# Tuning an antibody against a Parcubacteria acylphosphatase

The target is an acylphosphatase from the Parcubacteria group, possibly one domain of a longer protein. Its site spans several beta strands and neighboring loops, and the binder is an antibody Fv.

Target sequence: MKTRLECVISGKVQGVFFRDFIQERAFELGLTGLVSNRHDGTVSFIAEGEKPQLEKLLVAAQAGPARAEVTNIDMQWLEPIGEFFTFSVVAGRE

Starting design: VH: EVQLVESGGGLVQPGGSLRLSCAASGYTYRFGTSHWVRQAPGKGLEWVGYNIPLLELSNYNEKFKGRFTISSDKSKNTAYLQMNSLRAEDTAVYYCSRRSGLPAFEYWGQGTLVTVSS VL: DIQMTQSPSSLSASVGDRVTITCRASQAIGSYLAWYQQKPGKAPKLLIYSASKLQTGVPSRFSGSGSGTDFTLTISSLQPEDFATYYCQETYNDPATFGQGTKVEIK

Structure prediction before any mutation:
Amino acid sequence: MKTRLECVISGKVQGVFFRDFIQERAFELGLTGLVSNRHDGTVSFIAEGEKPQLEKLLVAAQAGPARAEVTNIDMQWLEPIGEFFTFSVVAGRE
Amino acid sequence: EVQLVESGGGLVQPGGSLRLSCAASGYTYRFGTSHWVRQAPGKGLEWVGYNIPLLELSNYNEKFKGRFTISSDKSKNTAYLQMNSLRAEDTAVYYCSRRSGLPAFEYWGQGTLVTVSS
Amino acid sequence: DIQMTQSPSSLSASVGDRVTITCRASQAIGSYLAWYQQKPGKAPKLLIYSASKLQTGVPSRFSGSGSGTDFTLTISSLQPEDFATYYCQETYNDPATFGQGTKVEIK
Repeated sequence: MKTRLECVISGKVQGVFFRDFIQERAFELGLTGLVSNRHDGTVSFIAEGEKPQLEKLLVAAQAGPARAEVTNIDMQWLEPIGEFFTFSVVAGRE
Repeated sequence: EVQLVESGGGLVQPGGSLRLSCAASGYTYRFGTSHWVRQAPGKGLEWVGYNIPLLELSNYNEKFKGRFTISSDKSKNTAYLQMNSLRAEDTAVYYCSRRSGLPAFEYWGQGTLVTVSS
Repeated sequence: DIQMTQSPSSLSASVGDRVTITCRASQAIGSYLAWYQQKPGKAPKLLIYSASKLQTGVPSRFSGSGSGTDFTLTISSLQPEDFATYYCQETYNDPATFGQGTKVEIK
């Protein structure tokens, strides 16, 4: 069953390759969406796909890449939209 | 079913400003992204851009950089196109459109006409 | 950005003719290509997505083919309601880019 997951990840999560980490995991899991850095120092993503695969992405996000320190994840599970067809990193705000 | 309704078009003088709205209805699409596309009289379709507030992402056709700003209010399922420093060449019908389930723009509004003229 | 080039820019045809419109992408886009029909005063209407898949409700005389950089829209037997402008669009990247359009006129 397809669903949509929206997350905002807090902690030491920018400048540590977090976006690339999420993109690589999402790609391996067959998920679509986008991941971005926000002005407040958080990382946000939208992901769509099968719920078990999205749950695996969430577990990966909680762990993070080696240099990250994840302190909180705000998440929302939503009806799928089907508006993304790859999984990409939003460039900038490095 | 998804309905997209543009509003806010009209006659404006060169150098003026105008804000367009794109209201989407249909419960399943309240979190989706509306794109703006315009078409000058007798011309082709030209993608303008979109905004996704969660991602702090604004993506624009470079042609309009600095003059057009797109914002979104997810609570109202509405996107806005703020157009500043308008020129005669900005005269066009402005559409909003969405992808949903297919890798294509399935849903289009009726468009709203912006005329920039003295 | 990906540039989309349609050919021809316009054509004249009679009811019953086979019409072929081409679209070329400046780089490979797999099958991420859509075709739209637009009649005067109306919003565009999706005809074909993923290069060759027909949108619900679109007559079977419309077909799409191609992958990579070269794509074709074919109308097998032109009907009076098919006189319109046709646009291709890459759906591979953001920003999505439209071709310049092909106007199909009655002759």

Numbering is sequential along each chain. Antibody residues are marked heavy or light, and unmarked residues belong to the target. All structures and binding effects here come from computation, not experiment.

At the start, heavy CDR-H2 lies against the strands around Leu34 and Ile46, while CDR-H1 and CDR-H3 meet the stretch from Leu78 to Phe85. Each trial alters the working design, the best so far, and is compared with it.

## Heavy Gly32Phe, Leu55Arg and Ser100Ile

What happens when each heavy CDR receives a larger side chain?

The combination is predicted to be highly damaging, and no reliable pose emerges. Heavy Leu55 normally nestles against Leu34, Phe45 and Ile46, a nonpolar patch that probably suits arginine poorly, though any of the mutations could be responsible.

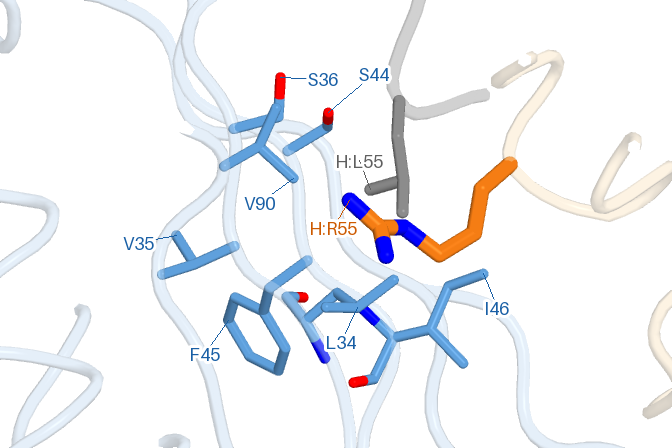
Heavy Leu55Arg overlaid on the earlier pose near Leu34, Phe45 and Ile46, with the old side chain gray, the new one orange and target residues blue. Here and below, any dashes link polar atoms that lie close in one sampled model; the text follows the consensus of the predictions, so the two can differ.

## Heavy Ser100Lys and Pro103Gly

How does CDR-H3 respond to a lysine and a glycine?

This pair underperforms badly in silico, leaving the antibody's placement uncertain. Beforehand, heavy Ser100 hydrogen-bonds to the Ile81 backbone and heavy Pro103 rests on Phe85. The trial cannot separate their contributions.

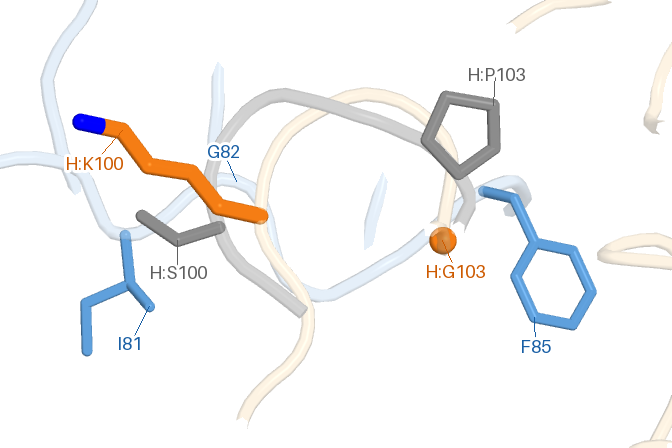
Heavy Ser100Lys and Pro103Gly beside Ile81, Gly82 and Phe85.

## Heavy Leu57Val

What does a shorter side chain do at heavy position 57?

The mutation is predicted to be beneficial and enters the working design. Valine keeps leucine's contact with Val90, while packing lapses between heavy Leu55 and Ser36 and between heavy Arg99 and Glu83. These contacts do not explain the gain.

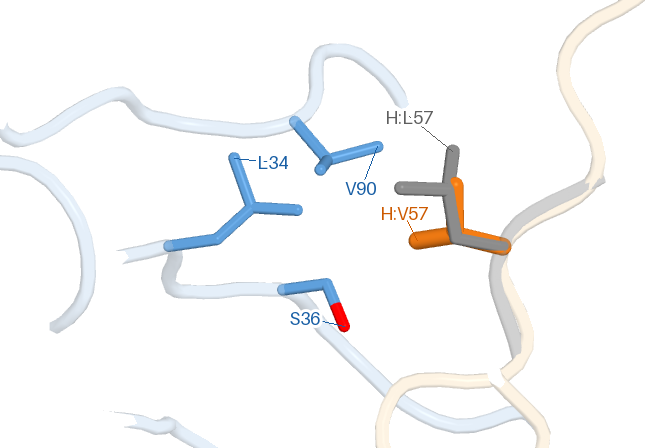
Heavy Leu57Val with Leu34, Ser36 and Val90.

## Heavy Leu55Phe and Arg99Ala

What comes of enlarging one side chain and trimming another?

The predicted effect is strongly deleterious, with no dependable pose. Phenylalanine may crowd the strand patch that holds heavy Leu55, and alanine lacks the reach that brings heavy Arg99 to Phe85.

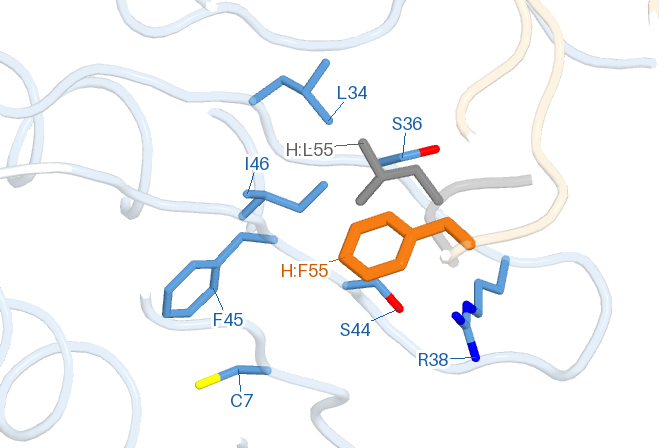
Heavy Leu55Phe among Leu34, Ser44, Phe45 and Ile46.

## Heavy Glu56Tyr and Ser100Asn

How do tyrosine and asparagine fare at two polar contacts?

In silico, they underperform by a wide margin. Heavy Tyr56 still lies against Arg38 and His39 but loses glutamate's salt bridge and hydrogen bonds to them. Heavy Asn100 only grazes Ile81, without serine's hydrogen bond, and heavy Ile52 leaves Phe84. The missing polar bonds are a plausible cause.

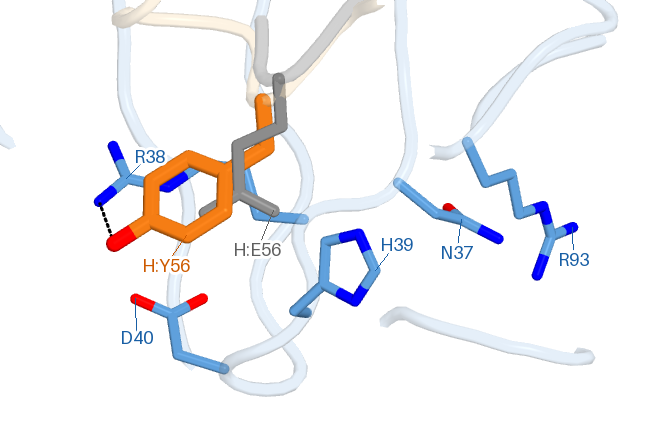
Heavy Glu56Tyr next to Arg38 and His39.

## Heavy Gly32Tyr, Ile52Ala and Glu56Gln

What if CDR-H1 gains a ring while CDR-H2 becomes smaller and less charged?

This is predicted to be severely damaging, and the complex cannot be modelled with confidence. Alanine probably falls short of Phe84, which heavy Ile52 touches, and glutamine cannot form a salt bridge with Arg38. Tyrosine may also crowd Ile81 and Glu83.

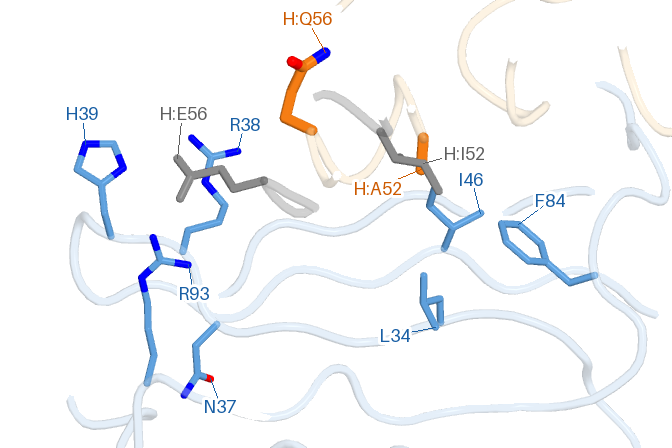
Heavy Glu56Gln and Ile52Ala overlaid on the earlier pose near Arg38, His39 and Phe84.

## Heavy Gly32Tyr and Leu55Gly

How does that tyrosine fare alongside a glycine in CDR-H2?

The variant greatly underperforms in silico and yields no trustworthy pose. Glycine removes the side chain that covers Leu34, Phae45 and Ile46, although heavy Tyr32 may share the blame.

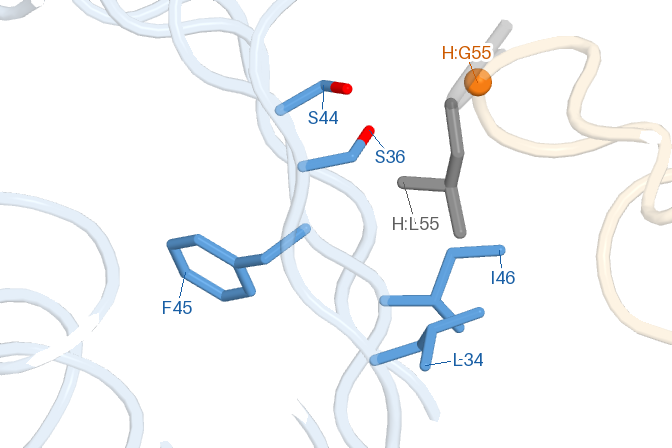
Heavy Leu55Gly overlaid on the earlier pose by Leu34, Phae45 and Ile46.

## Heavy Pro103Gly

What does replacing the CDR-H3 proline do by itself?

Alone, it is predicted to be strongly deleterious. Glycine trades packing on Phe85 for a backbone hydrogen bond with Gly82. Heavy Ile52, Arg99 and Ser100 also lose their respective contacts with Phe84, Phe85 and Ile81, suggesting that the rigid proline helps position the wider interface.

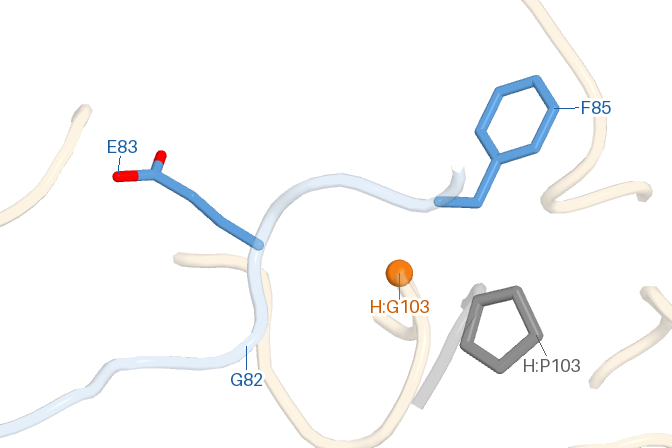
Heavy Pro103Gly with Gly82, Glu83 and Phe85.

## Heavy Tyr29Ser, Arg30Ser and Leu54Phe

What follows from two serines in CDR-H1 and a phenylalanine in CDR-H2?

The trio outperforms the working design in silico and is carried forward. Heavy Tyr29 and Arg30 have no steady target contact, whereas heavy Ser29 hydrogen-bonds to the Glu79 backbone and heavy Ser30 skims the surface. Heavy Phe54 keeps leucine's packing on Glu6 and Ile46 and extends it to Cys7 and Val8.

Together these gains may outweigh the hydrogen bonds lost to Ser36, His39 and Ser44, but no single mutation can take the credit.

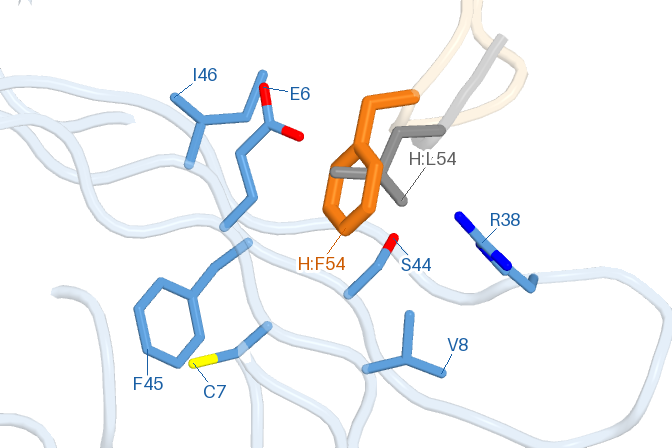
Heavy Leu54Phe against Glu6, Cys7, Val8 and Ile46.

## Heavy Arg99Lys and Ser100Lys

What is the effect of adjacent lysines in CDR-H3?

They are predicted to be advantageous, and both join the working design. Heavy Lys99 lies against Glu83 as arginine does, keeping a positive charge near the acid. Heavy Lys100 exchanges serine's hydrogen bond for packing on Ile81, presumably through its long hydrocarbon stem. Its earlier poor showing thus probably reflects the accompanying heavy Pro103Gly.

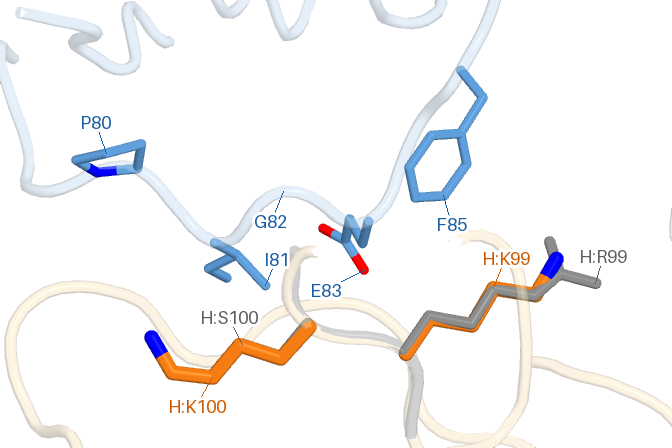
Heavy Arg99Lys and Ser100Lys near Ile81 and Glu83.

## Heavy Ile52Lys and Gly101Gln

How do long polar side chains fare facing the target's loop?

They underperform drastically in silico, with no credible pose. Lysine puts a charge where heavy Ile52 meets nonpolar Phe84, and glutamine may disturb the backbone hydrogen bonds from heavy Gly101 to Ile81 and Gly82.

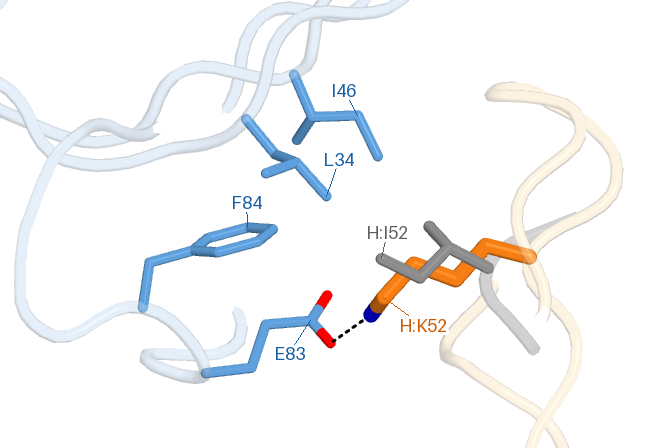
Heavy Ile52Lys near Leu34, Ile46 and Phe84.

## Heavy Val57Asn, Lys99Met and Leu102Gly

What happens when polarity, charge and flexibility change together?

The set is predicted to be very damaging. Heavy Asn57 and Met99 still touch Val90 and Glu83, respectively, and heavy position 102 remains peripheral. Elsewhere, the Arg38 salt bridge, heavy Lys100's packing on Ile81 and heavy Gly101's bond to Gly82 disappear, so the harm may be indirect.

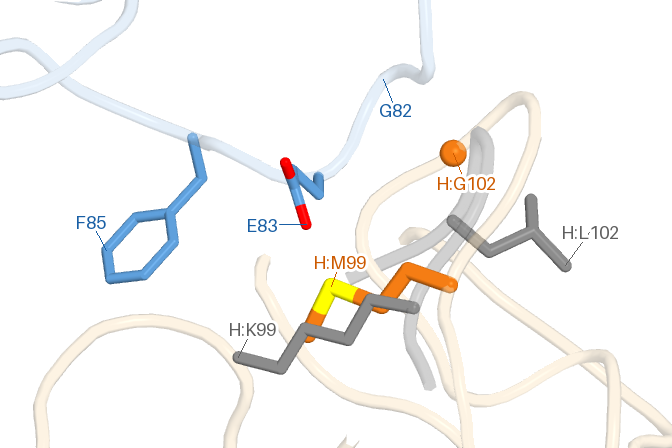
Heavy Lys99Met and Leu102Gly beside Gly82, Glu83 and Phe85.

## Heavy Thr33Ser, Lys99Arg and Pro103Gly

How do two conservative swaps combine with the proline mutation?

This variant underperforms in silico. Heavy Ser33 and Arg99 preserve the contacts with Glu83, while heavy Gly103 again trades Phe85 for Gly82. Hydrogen bonds to Ser36 and His39 return, but the Arg38 salt bridge and contacts with Ile81 go. Given its effect alone, heavy Pro103Gly is the likeliest cause.

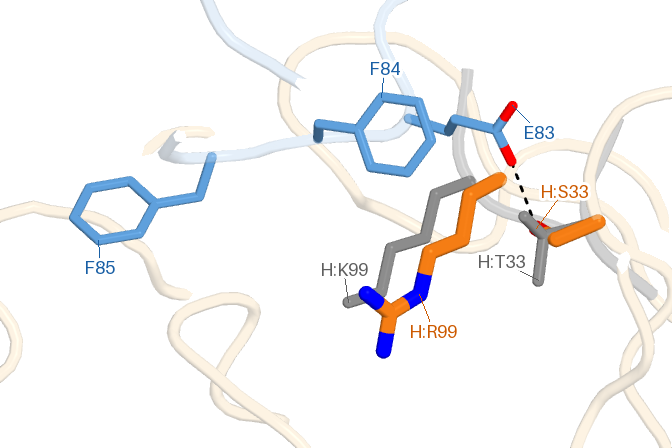
Heavy Thr33Ser and Lys99Arg with Glu83, Phe84 and Phe85.

## Heavy Ser29Phe, Lys99Tyr and Leu102Lys

What do two aromatic rings and a relocated lysine bring?

Their predicted effect is severely deleterious, and the pose is unresolved. The rings replace heavy Ser29, which bonds to Glu79, and heavy Lys99, which meets Glu83. Added bulk or shifted charge could be at fault.

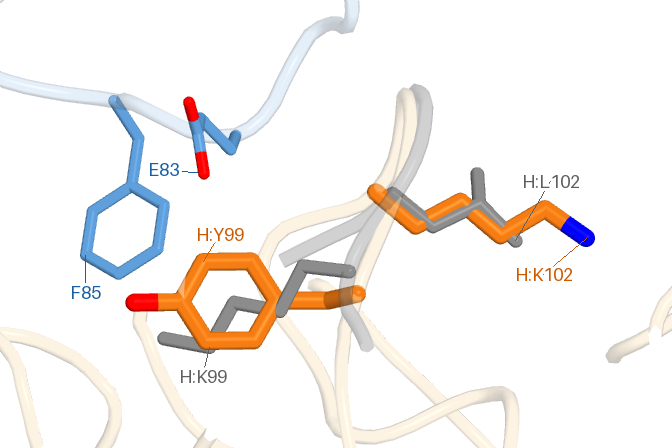
Heavy Lys99Tyr and Leu102Lys near Glu83 and Phe85.

## Heavy Leu55Ile

How does leucine's isomer compare at heavy position 55?

Isoleucine underperforms in silico. It retains the packing on Leu34, Ser44, Phe45 and Ile46 and adds Ser36, while heavy Ser30 gains a hydrogen bond to Glu79. The contacts leave the decline unexplained, though branching nearer the backbone may fit less comfortably.

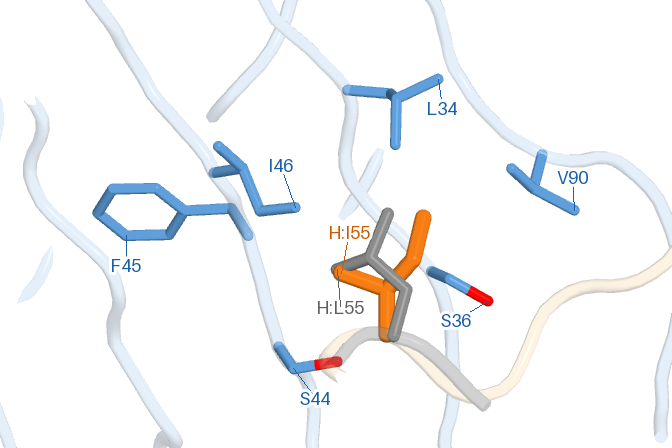
Heavy Leu55Ile among Leu34, Ser36, Phe45 and Ile46.

## Heavy Gly32Lys and Thr33Ile

What happens when CDR-H1 presents lysine and isoleucine?

The pair is predicted to be highly damaging. Heavy Lys32 reaches Ile81, and heavy Ile33 touches Glu83 and Phe84, keeping the backbone bond to Glu83 but lacking threonine's hydroxyl bond. Heavy Ser29's bond to Glu79, the Arg38 salt bridge and heavy Lys100's packing also vanish. The new packing apparently cannot compensate.

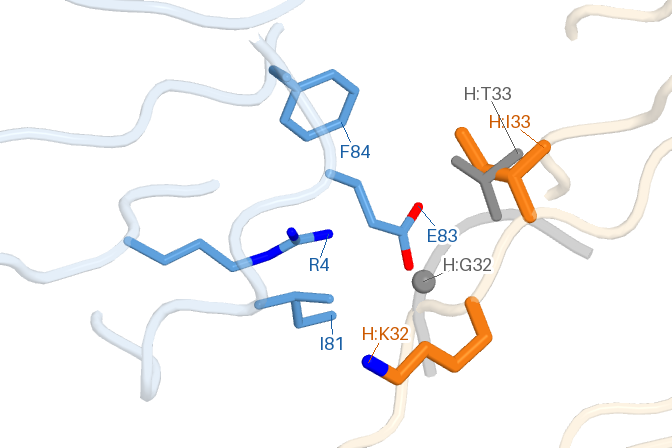
Heavy Thr33Ile and Gly32Lys beside Ile81, Glu83 and Phe84.

## Heavy Gly101Val

What does adding a side chain do at heavy position 101?

Valine underperforms sharply in silico. Glycine's backbone hydrogen bonds with Ile81 and Gly82 give way to glancing contact, and new bonds from heavy Ser30 to Glu79 and heavy Lys100 to Glu83 do not offset this. Glycine probably lets the two backbones approach closely.

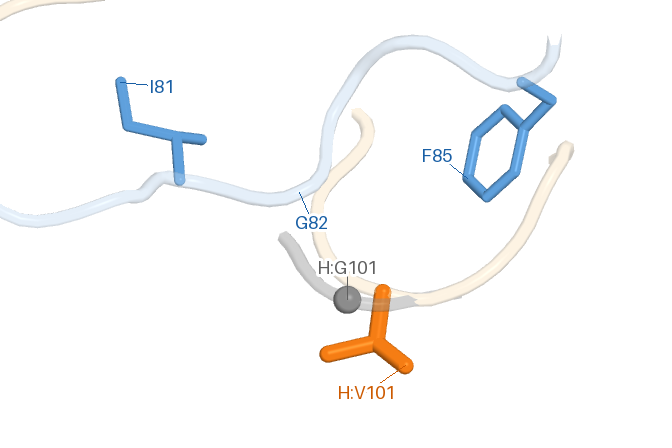
Heavy Gly101Val with Ile81, Gly82 and Phe85.

## The resulting design

The best design carries heavy Tyr29Ser, Arg30Ser, Leu54Phe, Leu57Val, Arg99Lys and Ser100Lys, with the light chain unchanged. It far outperforms the start in silico, and its interface is confidently predicted.

Final sequence: VH: EVQLVESGGGLVQPGGSLRLSCAASGYTSSFGTSHWVRQAPGKGLEWVGYNIPFLEVSNYNEKFKGRFTISSDKSKNTAYLQMNSLRAEDTAVYYCSRKKGLPAFEYWGQGTLVTVSS VL: DIQMTQSPSSLSASVGDRVTITCRASQAIGSYLAWYQQKPGKAPKLLIYSASKLQTGVPSRFSGSGSGTDFTLTISSLQPEDFATYYCQETYNDPATFGQGTKVEIK

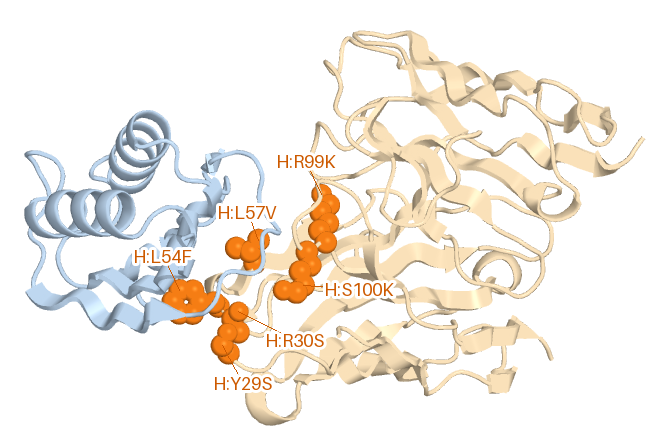
The whole final complex, with the target pale blue, the antibody pale orange and side chains that differ from the start as orange spheres.

## What does this target want from a binder?

Around the strands, the predictions favor closely fitted nonpolar side chains: heavy Phe54 on Cys7, Val8 and Ile46, and heavy Leu55 on Leu34, Phase45 and Ile46. Beside them, heavy Ile52 meets Phe84 and a compact heavy Val57 meets Val90.

The favored polar contacts are an acid at heavy position 56 for Arg38 and small hydroxyl residues at heavy positions 29 and 33 for Glu79 and Glu83. In CDR-H3, the predictions favor long, basic heavy Lys99 and Lys100 against Glu83 and Ile81, heavy Gly101 for backbone pairing, and heavy Pro103 on Phe85.

Single mutations support the choices at heavy positions 55, 57, 101 and 103, while the rest are inferred from combinations. The predictions argue against replacing heavy Leu55, Gly101 or Pro103 and, less certainly, against adding bulk at heavy Gly32 or giving up the Arg38 salt bridge.